Designing a nanobody against a VCBS repeat-containing protein

An aspartate on a strand, with glycine-bearing acidic loops and a small hydrophobic patch nearby, marks the site on this target, a VCBS repeat-containing protein from Bacillota. All structures here are computed, not measured, as is each verdict on whether a change strengthens, weakens or maintains binding.

Target sequence: MPAVQATADLDRDGAPETYTLRRGVLTVAEGGKILWKSPSTWRASAFALGDADNDGTVELLLSVWKRGSFGRHRPFWFRGEDAGYKNHLFVHRLAEDTVKPVWLSSNLDRPIISLSVRDTDGDGQNELVVTEGDYRQVTGEVFAPDARNTRVTVWRWEEWGFALCGP

Starting nanobody: QVQLVESGGGLVQPRGSLRLSCAASGFKIINSRMSWYRQAPGKEREMVSTIFLGIGITNYSDSVKGRFTISRDNAKNTVYLHMNSLKPEDTAVYYCNAVYRKKRPWGQGTQVTVSS

Here is the predicted structure of the unmutated complex.
Amino acid sequence: MPAVQATADLDRDGAPETYTLRRGVLTVAEGGKILWKSPSTWRASAFALGDADNDGTVELLLSVWKRGSFGRHRPFWFRGEDAGYKNHLFVHRLAEDTVKPVWLSSNLDRPIISLSVRDTDGDGQNELVVTEGDYRQVTGEVFAPDARNTRVTVWRWEEWGFALCGP
Amino acid sequence: QVQLVESGGGLVQPRGSLRLSCAASGFKIINSRMSWYRQAPGKEREMVSTIFLGIGITNYSDSVKGRFTISRDNAKNTVYLHMNSLKPEDTAVYYCNAVYRKKRPWGQGTQVTVSS
């Protein structure tokens, strides 16, 4: 799969940070030095940079495929094996020399094909714009994205996460 | 309490240049998101450029990439929009907007007119 790259210009005397998505791994680098690399248990399929929660700071949003919806915090009512391979939205905050998680979703109902953070209606608040696909079952509980019939959804950050903005 | 004041608009010929200023008071810009928006007659207001002053990330709309540059002067608590290679379609009222914690002030706007 081809590499996807974006550059952020930091107001530092020095090189800007580079965000490179290649072969399912997102790498954040500055002047050739790696600052952060997504875990090997993830397959990152897309990313976006923007102030997604409208607090004046930049978030790194990752579309992540991985096993398991809940990780270590499996709800007591969930009795099955948490081994499904599905899509997630993982939100991190960029800081000067670190990348910290802000919000990590469970399995998404529909997979992310693409995403962006922008102000869609000019009100000074950003929305998350997602092109959603369908899950295609590959084998067992392993899924892949199907982009033949997509839809665009628009989401705004609320206190607990993203909420659908009515079209 | 918090306030943004734009200045620097005017009438300019095509391919000309202007520098807009947005002076902030009531908060320090260093920990904020500062943006320029514009609104042409009969059109929706649109983002032009944004700077995240804490980490220095900048963004530009596709229509201004390569022609406009956003910058700042932290000592003057001011953000600038350097506009080059101006076109008639850049004619609009330009607004400064900030996001700092839960505050989202707007400036009054400054008119930029590019003669056809």
């Amino acid at each position: 799969m081809p590499a996807v790259q974006a550059t952020a210009d930091l107001d530092r005397d020095g090189a800007p940070e580079t965000y490179t998505l290649r072969r399912g791994v997102l790498t954040v680098a500055e002047g050739g030095k790696i600052l952060w690399k997504s875990p090997s248990t993830w397959r990152a399929s897309a990313f976006a940079l923007g102030d997604a929660d409208n607090d004046g700071t930049v978030e790194l949003l990752l579309s992540v495929w991985k096993r398991g919806s809940f990780g270590r915090h499996r709800p007591f009512w969930f009795r099955g094996e948490d081994a499904g391979y599905k899509n997630h939205l993982f939100v991190h905050r960029l800081a000067e020399d670190t990348v910290k998680p802000v919000w990590l979703s469970s399995n998404l109902d529909r997979p992310i094909i693409s995403l962006s953070v922008r102000d869609t209606d000019g009100d000074g608040q950003n929305e998350l714009v997602v092109t959603e696909g369908d899950y295609r079952q590959v084998t067992g509980e392993v899924f892949a994205p199907d982009a033949r019939n997509t839809r665009v959804t628009v989401w705004r950050w609320e206190e607990w996460g993203f909420a659908l903005c009515g079209p | 309490q918090v306030q943004l004041v734009e200045s620097g608009g005017g009438l300019v010929q095509p391919r000309g240049s202007l520098r807009l200023s947005c002076a902030a008071s009531g908060f320090k810009i260093i920990n904020s998101r500062m943006s320029w928006y514009r609104q042409a007659p009969g059109k929706e207001r649109e983002m032009v450029s944004t700077i995240f002053l804490g980490i220095g990330i900048t963004n530009y709309s596709d229509s201004v990439k390569g022609r406009f540059t956003i910058s700042r002067d932290n000592a003057k608590n001011t953000v600038y929009l350097h506009m080059n290679s101006l076109k008639p379609e850049d004619t609009a009222v330009y607004y400064c907007n900030a996001v700092y914690r839960k505050k989202r002030p707007w400036g009054q706007g400054t008119q930029v007119t590019v003669s056809s």

Numbering runs sequentially along each chain and follows no antibody scheme. That aspartate is target Asp51, which forms a salt bridge with binder Arg33 in CDR1. The binder's CDR2 lies over target Val58, while its CDR3 and framework meet the loops around target Asp55 and Gly124. Each round modifies the baseline, the best design so far, and every substitution is in the binder.

Round 1. Q: What does Arg33→Tyr + Ile55→Pro + Ile57→Phe do? A: It is predicted to be very harmful, and no reliable binding pose emerges. Tyrosine cannot reproduce the salt bridge to target Asp51, and both CDR2 isoleucines rest against target Val58 in the baseline. Lost charge, altered packing or both could be responsible.

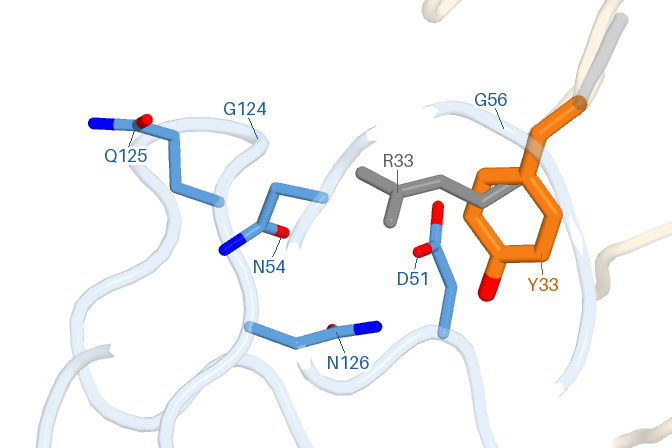
Arg33→Tyr is overlaid on the baseline pose, with the old side chain gray, the new one orange, and target residues including Asp51, Asn54 and Gly124 blue. These views use one predicted model apiece and draw its polar contacts as dashes; only those that persist from model to model count as bonds in the text.

Round 2. Q: How does Phe52→Trp + Gly56→Ser + Arg104→Ile fare? A: This set is predicted to be severely harmful, leaving the binder's placement uncertain. In CDR2, tryptophan may crowd the spot where Phe52 meets target Asp51 and Val58, and serine may restrict the loop. In CDR3, isoleucine cannot make arginine's side-chain hydrogen bonds to target Asn54 and Gln125.

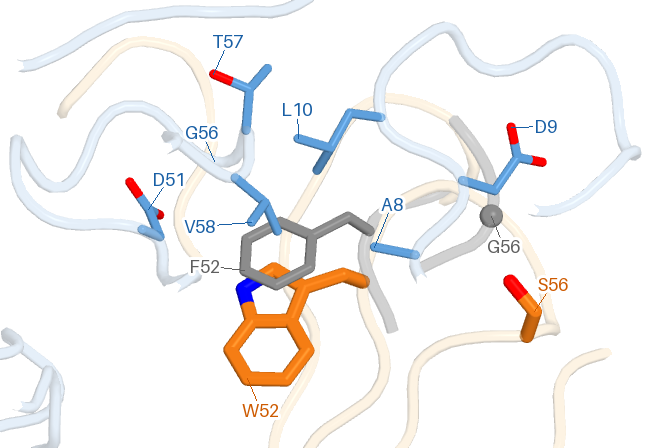
Phe52→Trp + Gly56→Ser is shown with target Asp9, Asp51 and Val58.

Round 3. Q: What about Ile55→Glu + Asn97→Asp? A: The pair is predicted to be very harmful, with no dependable pose. Binder Ile55 sits against target Leu10, Val58 and Leu94, while Asn97 in CDR3 grazes target Gly124. Adding two negative charges, facing hydrophobic residues and an acidic loop, is plausibly costly.

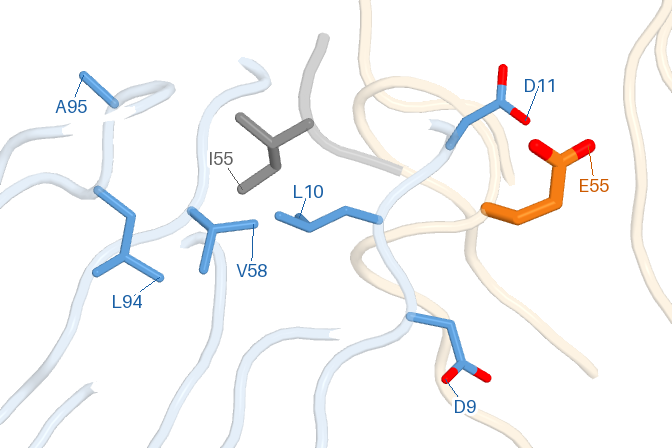
Ile55→Glu is overlaid on the baseline pose near target Leu10, Val58 and Leu94.

Round 4. Q: What follows from Gly54→Asp + Ile55→Val? A: These CDR2 substitutions are predicted to be helpful, and both enter the baseline. Binder position 54 goes from no steady contact to brushing target Thr57. The smaller valine trades isoleucine's packing for light contact with target Leu10, Arg12, Val58 and Glu96. These contacts do not explain the gain.

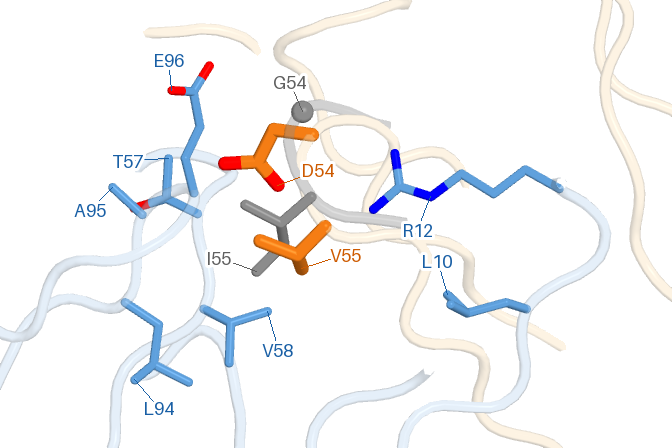
Gly54→Asp + Ile55→Val appears beside target Leu10, Thr57, Val58 and Glu96.

Round 5. Q: How does Ser32→His + Val55→Thr + Arg101→Leu compare? A: It is predicted to be strongly harmful, and the complex cannot be modelled with confidence. The original residues, one per CDR, only skim the target: Ser32 at target Gly56, Val55 around target Val58, and Arg101 at target Asp55. Losing positive charge near an aspartate may matter, but such faint contacts settle little.

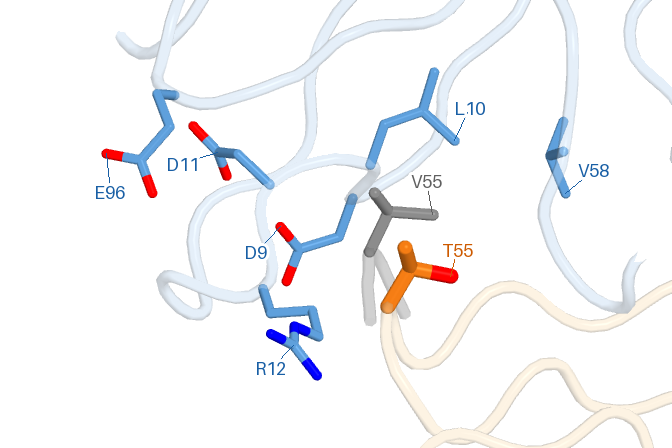
Val55→Thr is drawn with target Leu10, Arg12, Val58 and Glu96.

Round 6. Q: What happens with Ser32→Asn + Gly56→Pro + Ile57→Leu? A: The combination is predicted to be very harmful and yields no trustworthy pose. Binder Ser32 and Gly56 make only glancing contacts, while Ile57 lies against target Ala8 and Val58. Replacing flexible glycine with proline could distort CDR2, although that substitution is not tested alone.

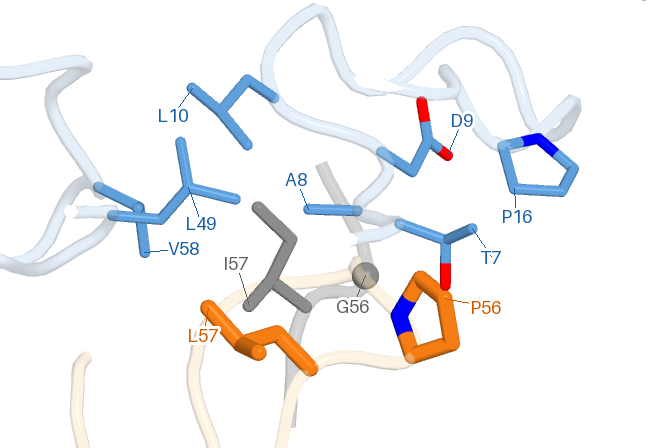
Gly56→Pro + Ile57→Leu is shown near target Ala8, Asp9, Leu10 and Val58.

Round 7. Q: And Arg33→Leu + Leu53→Met + Asp54→Met? A: This is predicted to be severely harmful, with no clear docking. Binder positions 53 and 54 have little or no target contact. Suspicion therefore falls on leucine at 33, which cannot supply the salt bridge to target Asp51 or arginine's hydrogen bonds to target Asn54 and Gly124.

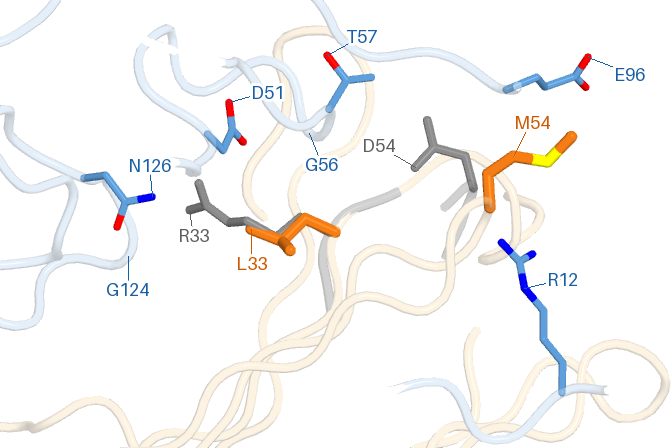
Arg33→Leu + Asp54→Met is overlaid on the baseline pose by target Asp51, Thr57 and Gly124.

Round 8. Q: What comes of Phe52→Asn + Leu53→Glu + Arg104→Gln? A: Together they are predicted to be very harmful, and the pose becomes unreliable. The binder loses the ring that covers target Asp51, Gly56, Thr57 and Val58, along with the arginine bonded to target Gln125. It also grows more negative, which may suit this acidic site poorly.

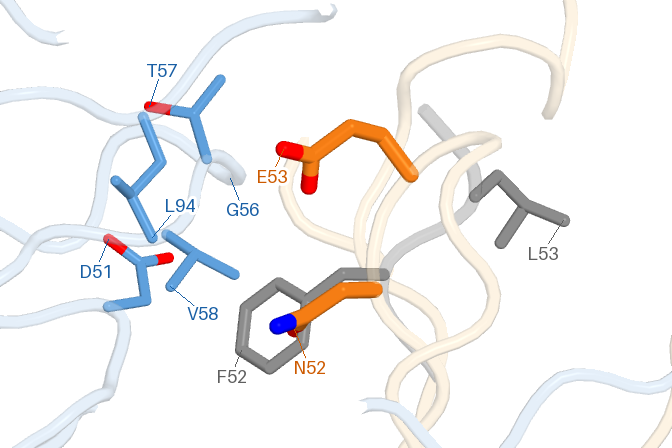
Phe52→Asn + Leu53→Glu is overlaid on the baseline pose near target Asp51, Thr57 and Val58.

Round 9. Q: How about Arg33→His + Arg104→Lys? A: The pair is predicted to be strongly harmful, giving no convincing pose. Both arginines hydrogen-bond to target Asn54 in the baseline. Lysine retains the charge, but histidine is shorter and mostly neutral, so it is probably a poor partner for target Asp51.

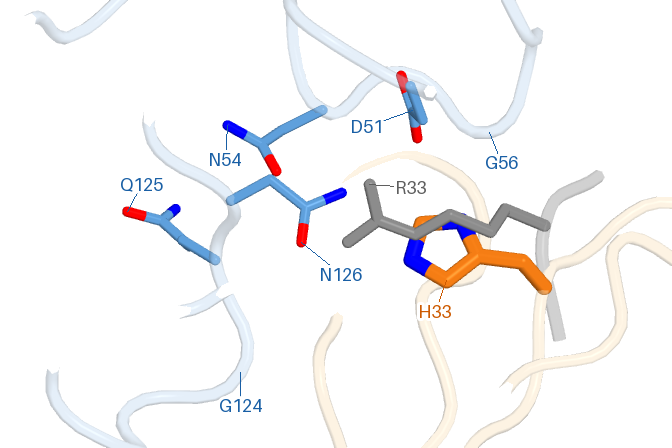
Arg33→His appears with target Asp51, Asn54 and Gly124.

Round 10. Q: Where does Arg33→Leu + Phe52→Val lead? A: It is predicted to be very harmful, and the binder finds no well-defined position. Both original side chains press against target Asp51 and Gly56. The smaller aliphatic replacements remove the salt bridge and probably leave that surface poorly covered.

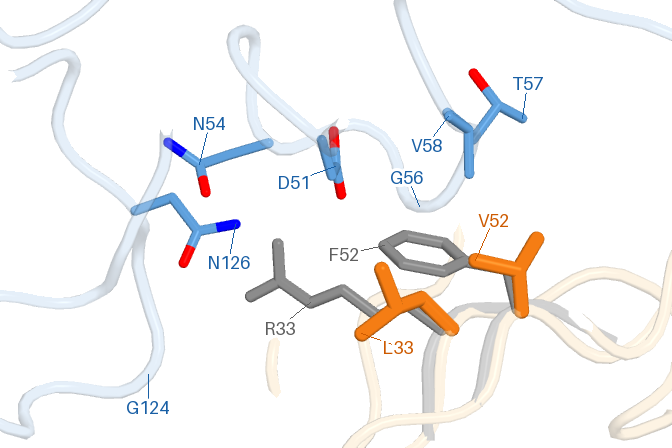
Arg33→Leu + Phe52→Val is overlaid on the baseline pose beside target Asp51, Gly56 and Val58.

Round 11. Q: What is the effect of Phe52→Tyr + Arg104→Asn? A: It is predicted to be helpful, and both substitutions carry forward. Tyrosine keeps an aromatic ring against target Asp51, Thr57 and Val58, meets target Gly50 in place of Gly56, and adds a hydrogen bond to the Asp51 backbone. Asparagine gives up arginine's bonds to target Asn54 and Gln125, instead bonding to the backbone of target Asp123 and resting on Gly124. Binder Arg33 also gains a backbone-to-backbone hydrogen bond with target Gly56. The new bonds may explain the gain, though neither substitution can claim it alone.

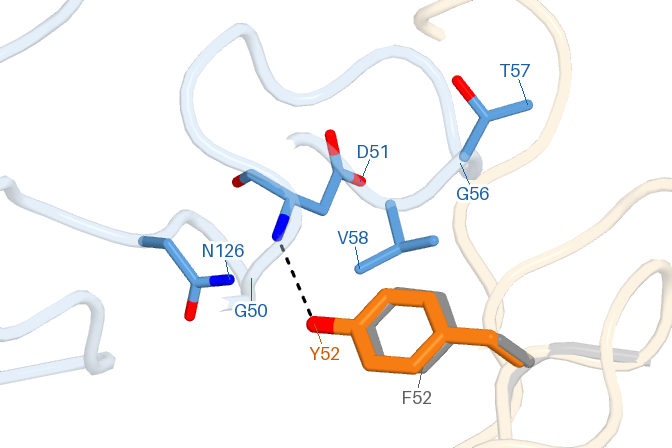
Phe52→Tyr is shown with target Gly50, Asp51, Thr57 and Val58.

Round 12. Q: What does Asn31→Arg + Tyr100→Phe bring? A: The pair is predicted to be harmless, with about the same result as the baseline, which stays as it is. Binder position 31 in CDR1 loses a faint contact with target Gly56, and position 100 in CDR3 still grazes target Asp55. Binder Val99 loses its packing on those two target residues at no apparent net cost.

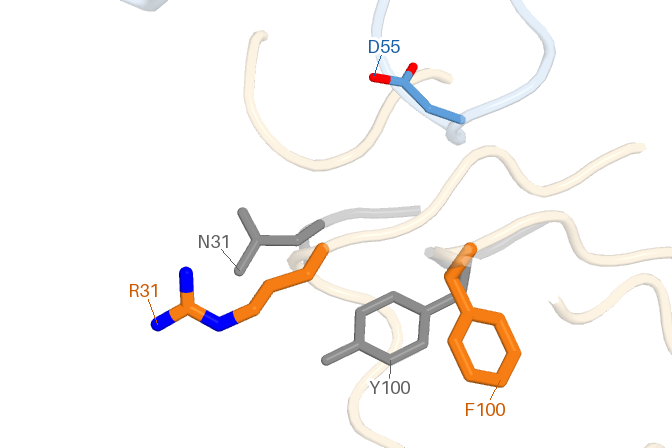
Asn31→Arg + Tyr100→Phe is drawn with target Asp55.

Round 13. Q: How does Ser32→His + Tyr100→Trp turn out? A: It is predicted to be harmful. Histidine brushes target Gly56 as serine does, while tryptophan loses tyrosine's light touch on target Asp55. Extra bulk may disturb the binder's loops, but the contacts offer little explanation.

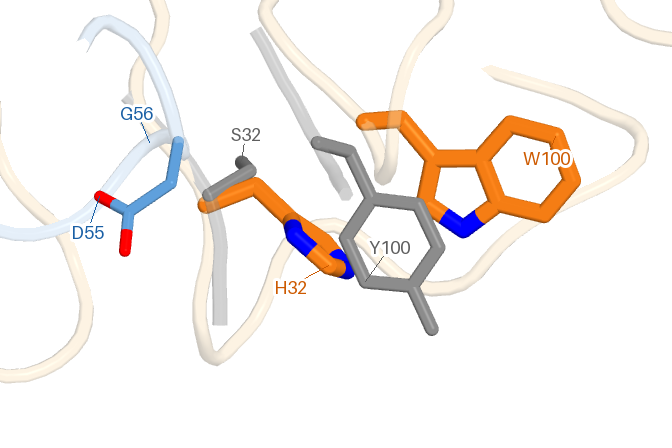
Ser32→His + Tyr100→Trp appears near target Asp55 and Gly56.

Round 14. Q: What about Arg33→Asn + Thr58→Tyr? A: This is predicted to be severely harmful, with no reliable pose. Binder Thr58 in CDR2 only skims target Asp9, whereas Arg33 links target Asp51, Asn54, Gly56 and Gly124. Short, neutral asparagine probably cannot span that network, though the bulky tyrosine may contribute too.

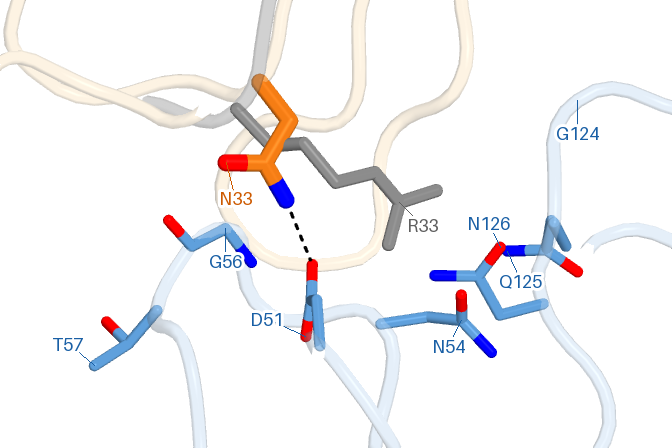
Arg33→Asn is shown among target Asp51, Asn54, Gly56 and Gly124.

Round 15. Q: What results from Asp54→Ser + Ile57→Leu + Asn97→Leu? A: The set is predicted to be helpful and becomes the baseline. Serine drops faint contacts with target Thr57 and Leu94, and binder Leu57 preserves the packing on target Ala8 and Val58. Binder Leu97 settles against target Gly124, which asparagine only grazes. Closer packing and less negative charge may outweigh two losses at target Asp123: the hydrogen bond from binder Asn104 and the contact with binder Trp106.

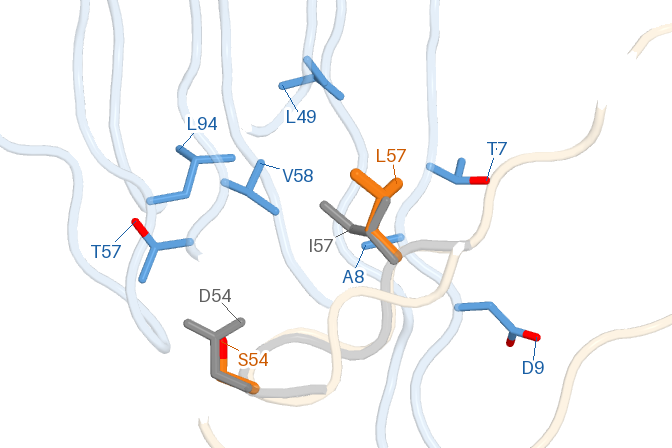
Asp54→Ser + Ile57→Leu is drawn with target Ala8, Thr57, Val58 and Leu94.

The round 15 design is the best overall, carrying Phe52→Tyr + Gly54→Ser + Ile55→Val + Ile57→Leu + Asn97→Leu + Arg104→Asn. It is predicted to be far better than the start, with moderate confidence in its modelled interface.

Final nanobody: QVQLVESGGGLVQPRGSLRLSCAASGFKIINSRMSWYRQAPGKEREMVSTIYLSVGLTNYSDSVKGRFTISRDNAKNTVYLHMNSLKPEDTAVYYCLAVYRKKNPWGQGTQVTVSS

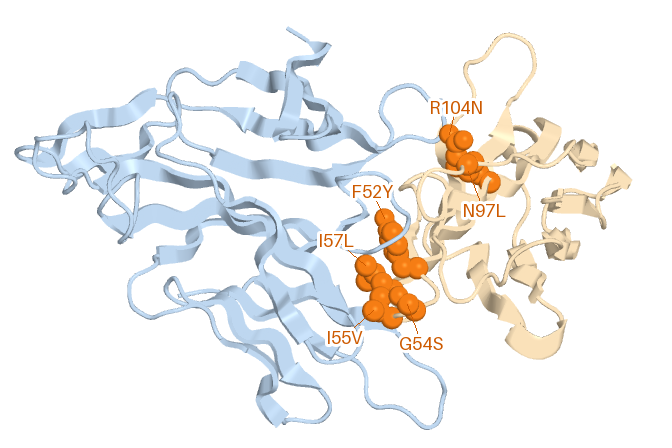
The final complex shows the target in pale blue and the binder in pale orange, with side chains that differ from the start as orange spheres.

The predictions favor arginine at binder position 33, pairing with target Asp51 and hydrogen-bonding to both neighboring loops. They also favor tyrosine at binder position 52, offering a ring for packing and a hydroxyl for the target backbone. Aliphatic side chains suit binder position 57, against target Ala8 and Val58, and binder position 97, against target Gly124. The best design has valine at 55 and shows that 104 need not be positive.

Several binder residues retained from the start complete the modelled interface. Framework Tyr37 and Arg45 hydrogen-bond to target Asp119 and Gly122 respectively, binder Trp106 covers target Gly124, and binder Val99 rests on target Asp55 and Gly56. Binder Gly56 and Arg101 make backbone hydrogen bonds to target Asp9 and Asp55 respectively.

In the binder, the predictions argue against replacing Arg33 or Gly56, against tryptophan, asparagine or valine at 52, and against proline, glutamate or threonine at 55. Added acidic residues mostly fare badly, with Asp54 in round 4 the exception. Because every round combines substitutions, these preferences remain inferences.